Student: The target is a HEAT repeat domain-containing protein from Algoriphagus: MAKSNSNTAAQDFDAQELLAFLRQDELDYPAGAKKFGKTSLPFLAELVQGSNENLSIKAAYLVGYIDDEAGNDILQMAAEKGSAPVRIAAAFGAQKRSAKAAESILSKSLDDTDPSVIKFALRSASAMKLEKTFRTKIDKLSKTFHNDEIKADALNVIKKMK

The starting nanobody, numbered sequentially, is: QVQLVESGGGLVQAGDSLRLSCAASGLTSSDYVYGWFRQAPGREREFVASIIVDIGAVYGTDSVKGRFAISRDNAKNTMYLQMNSLKPEDTAVYYCAAVEGDGFPFEYPYWGQGTQVTVSS

All structures and binding effects here are computed rather than measured.

What do the binder substitutions I52F, I55D and E107Q do in the first round?

Tutor: The modelled interaction gets stronger, making this the baseline. In CDR2, F52 reaches the target's K119, F120 and R123, while D55 trades hydrophobic contact for a salt bridge to K119. In CDR3, Q107 keeps a hydrogen bond to the target's L27 backbone but loses one to Y29. The pose shifts too, so no single substitution gets the credit.

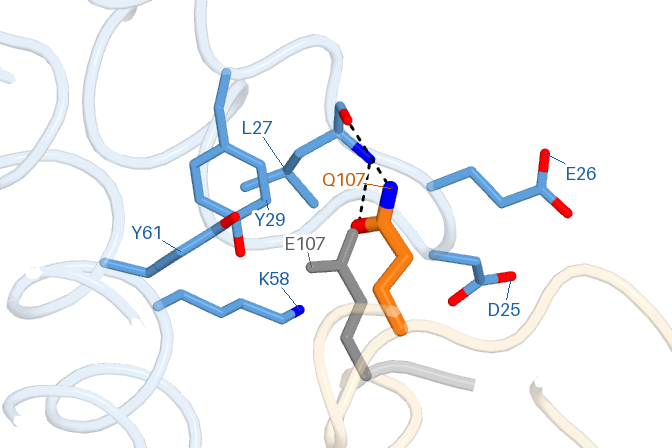
E107Q near target E26, L27 and Y29, with the old side chain gray, the new one orange and target residues blue. These views use one predicted model apiece and draw its polar contacts as dashes; the text counts only contacts that most of the models share.

Student: What about S30N, V53W and D102S?

Tutor: The modelled interaction is about unchanged, and the baseline stays. Binder positions 30 and 53 make no lasting contact either way, and 102 only grazes the target, which probably explains it.

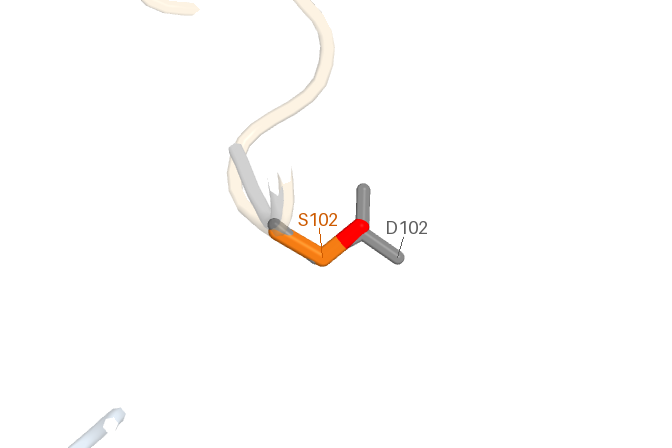
D102S, with no target residue close enough to draw.

Student: And F52M, D54N and P105L?

Tutor: They make the modelled interaction much weaker. M52 no longer reaches the target's K119, and L105 leaves target F92 and F120 for I57, P85 and I88. Position 54 stays marginal. The shifted pose breaks the salt bridges from binder D31 and D55, so the rigid proline may have been holding CDR3 in place.

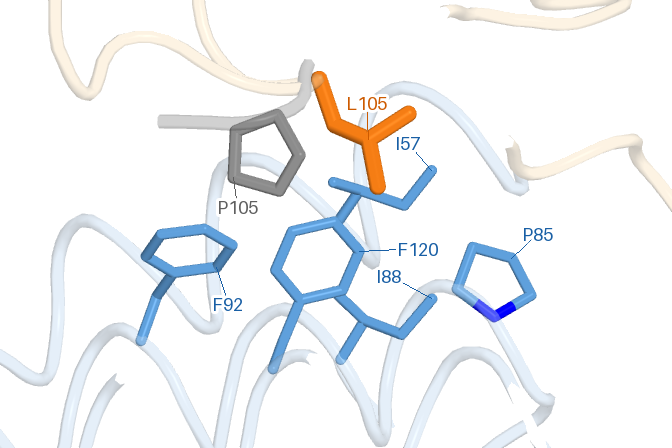
P105L with target I57, P85, I88, F92 and F120.

Student: How do Y59F and P105S fare?

Tutor: The modelled interaction weakens sharply, with no reliable placement of the binder. Y59 lies against target I88, S116 and F120, and P105 against F92 and F120. Losing the tyrosine's hydroxyl or the proline's ring could be responsible.

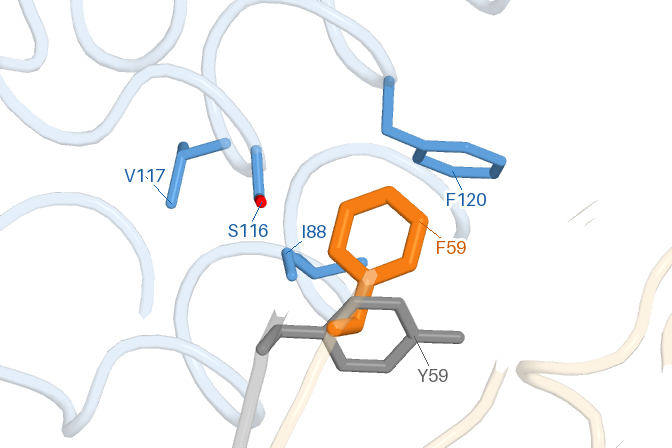
Y59F with target I88, S116 and F120.

Student: What happens with D31G, F52Y, D55Y and F106L?

Tutor: The modelled interaction is far weaker, and the binder moves. G31 and Y55 cannot form the salt bridges to target R123 and K119. Y52 withdraws from target F120, and L106 leaves the patch around P85 and I88 for Y61. Losing both acids beside a basic surface is a plausible cause.

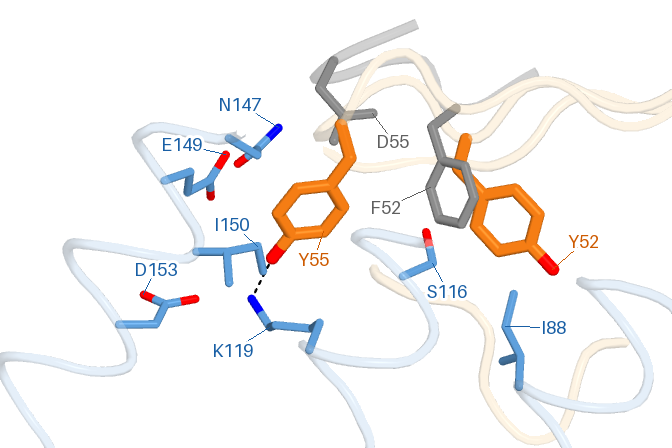
D55Y and F52Y near target S116, K119 and E149, with the old binder laid onto the new pose.

Student: Next, D55K, Y59R and F106R?

Tutor: The modelled interaction gets much weaker, and the pose is uncertain. K55 would put a positive charge by the target's K119, while the arginines replace rings resting on largely nonpolar surface around target I88. Any of these could hurt.

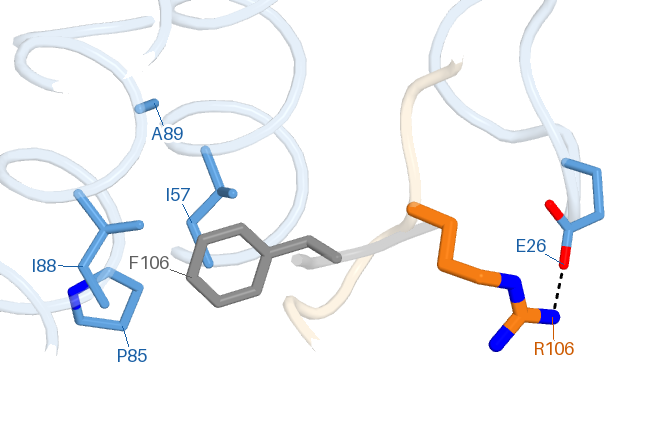
F106R with target I57, P85, I88 and A89.

Student: What comes of D55R, V58F, F104A and P105L?

Tutor: A far weaker modelled interaction. R55 loses the bridge to target K119, and F58 swaps a backbone hydrogen bond to S116 for contact with A84 and P85. In the shifted pose, L105 takes over target Y29 and Y61 from position 104, while A104 meets F92 and F120. This rearrangement apparently cannot make up for the losses.

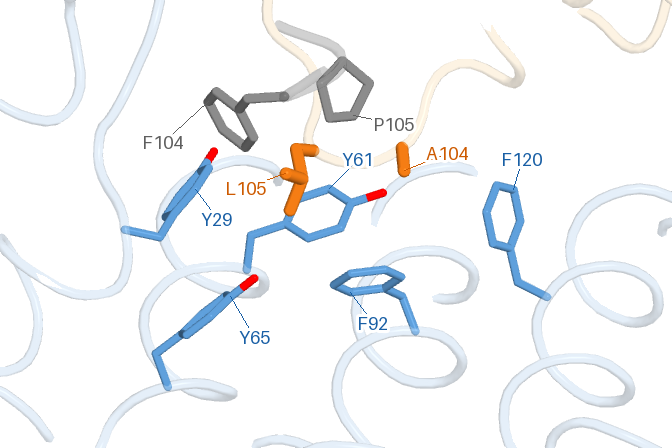
P105L and F104A near target Y29, Y61, F92 and F120, with the old binder laid onto the new pose.

Student: And G103T, F104P and F106N, all in CDR3?

Tutor: The modelled interaction weakens greatly, leaving no dependable pose. The binder gives up one ring against target Y29, Y61 and F92, another against P85 and I88, and a flexible glycine. The loop's shape may suffer, but the effects cannot be separated.

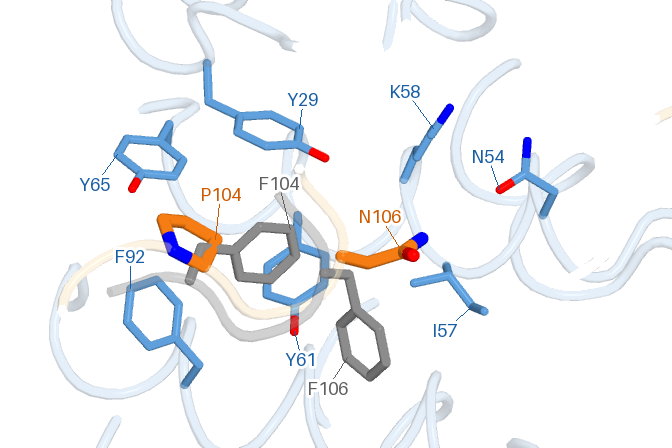
F104P and F106N with target Y29, I57, Y61 and F92.

Student: What about V33I, A57I, D102S and F106D?

Tutor: The modelled interaction strengthens, and this becomes the baseline. The binder's A57 made no steady contact, but isoleucine there reaches target P115, S116, K119, E149 and I150. D106 leaves the hydrophobic patch to hydrogen-bond with target Y29 and lie against Y61. I33 and S102 only brush the target. The contacts at 57 and 106 are likely contributors, though neither is isolated.

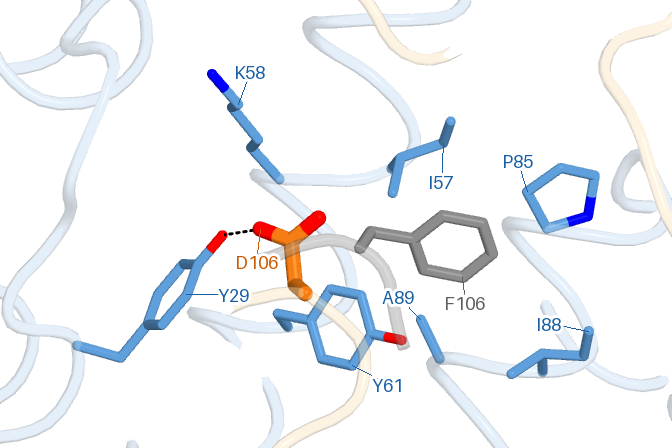
F106D with target Y29, Y61, P85 and I88.

Student: How about G101Y, F104W and P105R?

Tutor: The modelled interaction becomes much weaker, without a credible pose. The binder's G101 backbone hydrogen-bonds to target R123, while F104 and P105 sit against Y61 and F92. Larger side chains may crowd this snug fit.

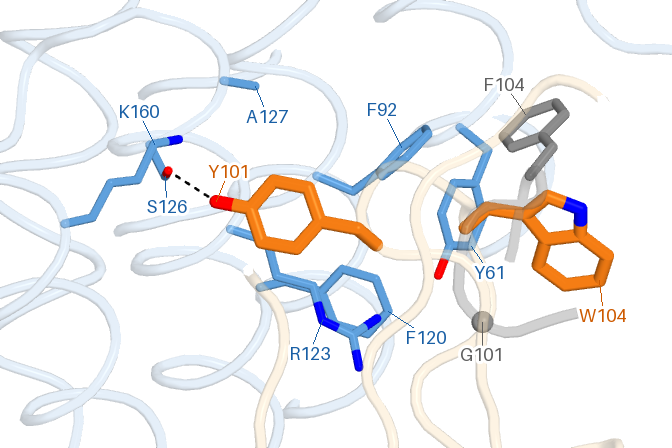
F104W and G101Y with target Y61, F92, F120 and R123.

Student: And D55I, V58I and Q107E?

Tutor: These greatly weaken the modelled interaction, and placement is unreliable. I55 removes a bridge to target K119, E107 brings negative charge near the target's acidic D25 and E26, and position 58 was peripheral. Yet the starting binder has a defined pose with I55 and E107, so context probably matters.

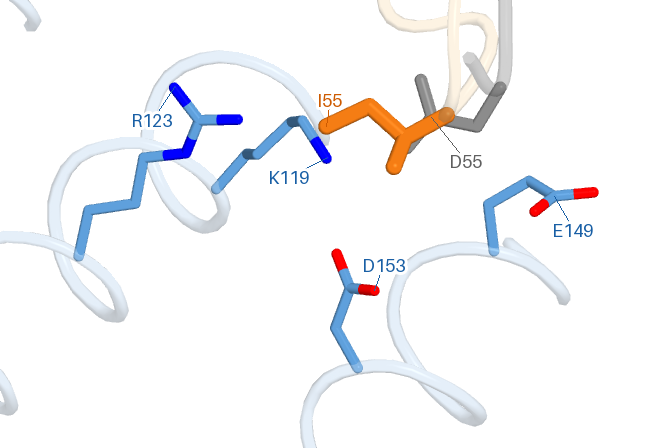
D55I near target K119, E149 and D153, with the variant laid onto the earlier design's pose.

Student: What do D31E, D54Y and F104I do?

Tutor: The modelled interaction ends up far weaker. E31 bridges target K119 and R123 but approaches the like-charged E149, which Y54 also touches. I104 keeps target Y29, Y61 and F92 while losing Y65, and binder Y59 leaves F120. These modest changes do not explain so large a drop.

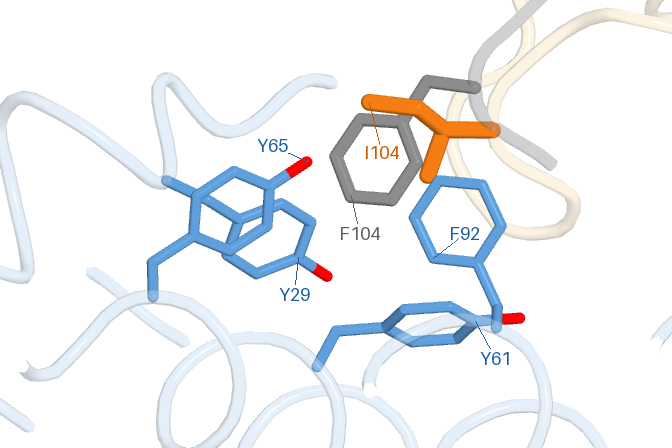
F104I with target Y29, Y61, Y65 and F92.

Student: What about V58S and F104P?

Tutor: The modelled interaction gets stronger, giving a new baseline. P104 keeps target Y29, Y61 and F92, and S58 only skims S116. Binder D54 gains a bridge to K119, and Y59 reaches P85. Adjacent prolines may stiffen CDR3 usefully. F104P also appeared in a much weaker variant, so its neighbors seem to matter.

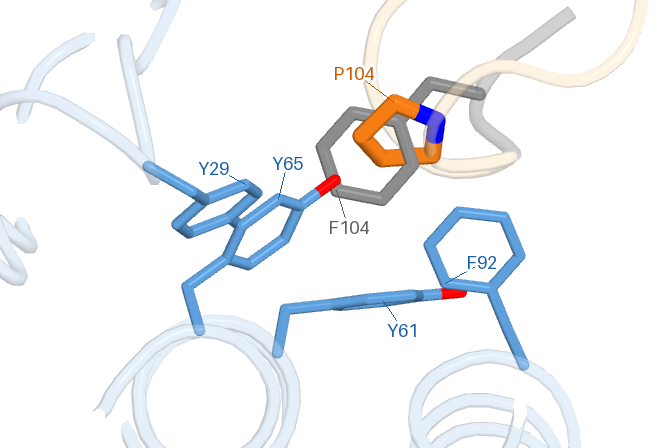
F104P with target Y29, Y61, Y65 and F92.

Student: Then I33K, D54N and S58T?

Tutor: The modelled interaction is much weaker, with the pose in doubt. K33 replaces a hydrophobic contact on target F120 with a charge, and N54 cannot keep the salt bridge to K119. Both seem likelier causes than the small change at 58.

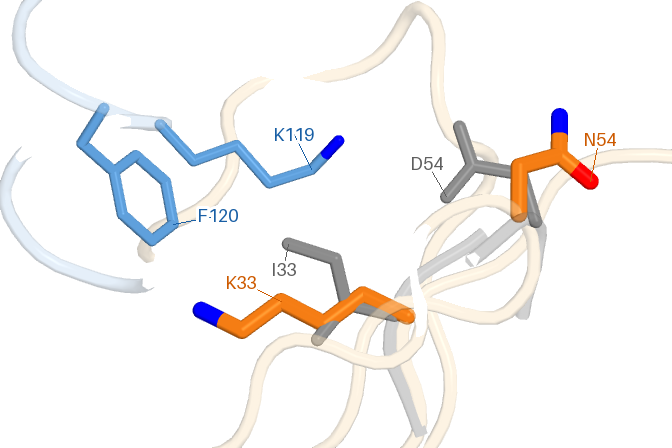
D54N and I33K near target K119 and F120, with the variant laid onto the earlier design's pose.

Student: How do Y59K and D106S turn out?

Tutor: They weaken the modelled interaction considerably, and no trustworthy pose emerges. Lysine is probably a poor substitute for the ring covering target P85, I88 and F120, and serine may be too short to keep the hydrogen bond to Y29.

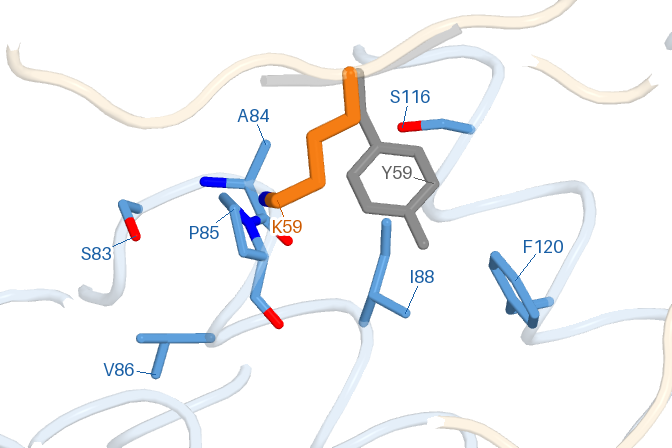
Y59K near target P85, I88 and F120, with the variant laid onto the earlier design's pose.

Student: And D31N, Y34M, I57D and D106N?

Tutor: The modelled interaction gets far weaker, again without a reliable pose. N31 forfeits the bridge to target R123, D57 would put an acid beside E149 and I150, and N106 alters the partner of Y29. Binder Y34 had no steady contact, though it could support the fold.

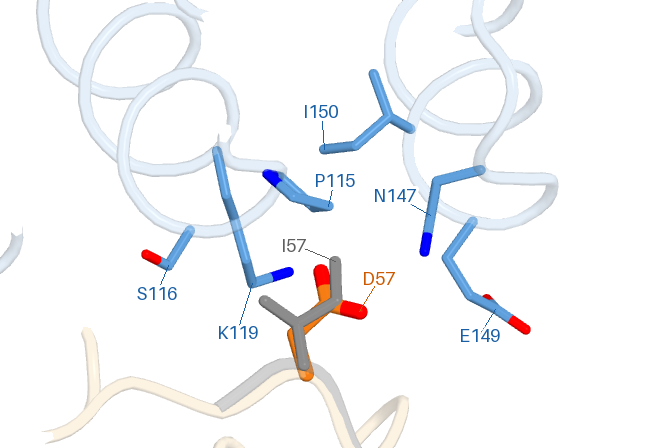
I57D near target P115, E149 and I150, with the variant laid onto the earlier design's pose.

Student: Which design is best overall?

Tutor: The baseline from round thirteen, whose modelled interaction is far stronger than the starting binder's. It carries V33I, I52F, I55D, A57I, V58S, D102S, F104P, F106D and E107Q: QVQLVESGGGLVQAGDSLRLSCAASGLTSSDYIYGWFRQAPGREREFVASIFVDDGISYGTDSVKGRFAISRDNAKNTMYLQMNSLKPEDTAVYYCAAVEGSGPPDQYPYWGQGTQVTVSS

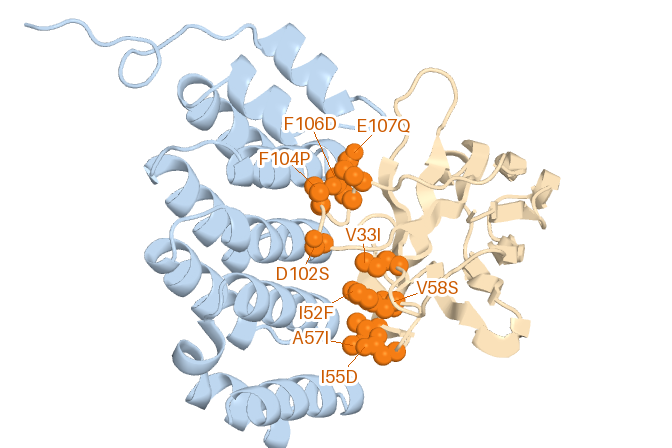
The final complex, target pale blue and binder pale orange, with side chains that differ from the start as orange spheres.

Student: So what does this target want from a binder?

Tutor: The predictions favor binder acids at 31, 54 and 55 facing the target's K119 and R123. They favor hydrophobic or aromatic side chains at 33, 52 and 59 around target F120, and isoleucine at 57 beside P115 and I150. In CDR3, they favor prolines at 104 and 105 against the target's aromatic Y61 and F92, aspartate at 106 bonding to Y29, and glutamine at 107 by the L27 backbone.

They disfavor removing those acids, putting positive charges at 33, 55 or 59, and replacing P105 or Y59. Since the substitutions came in groups, these preferences are inferences.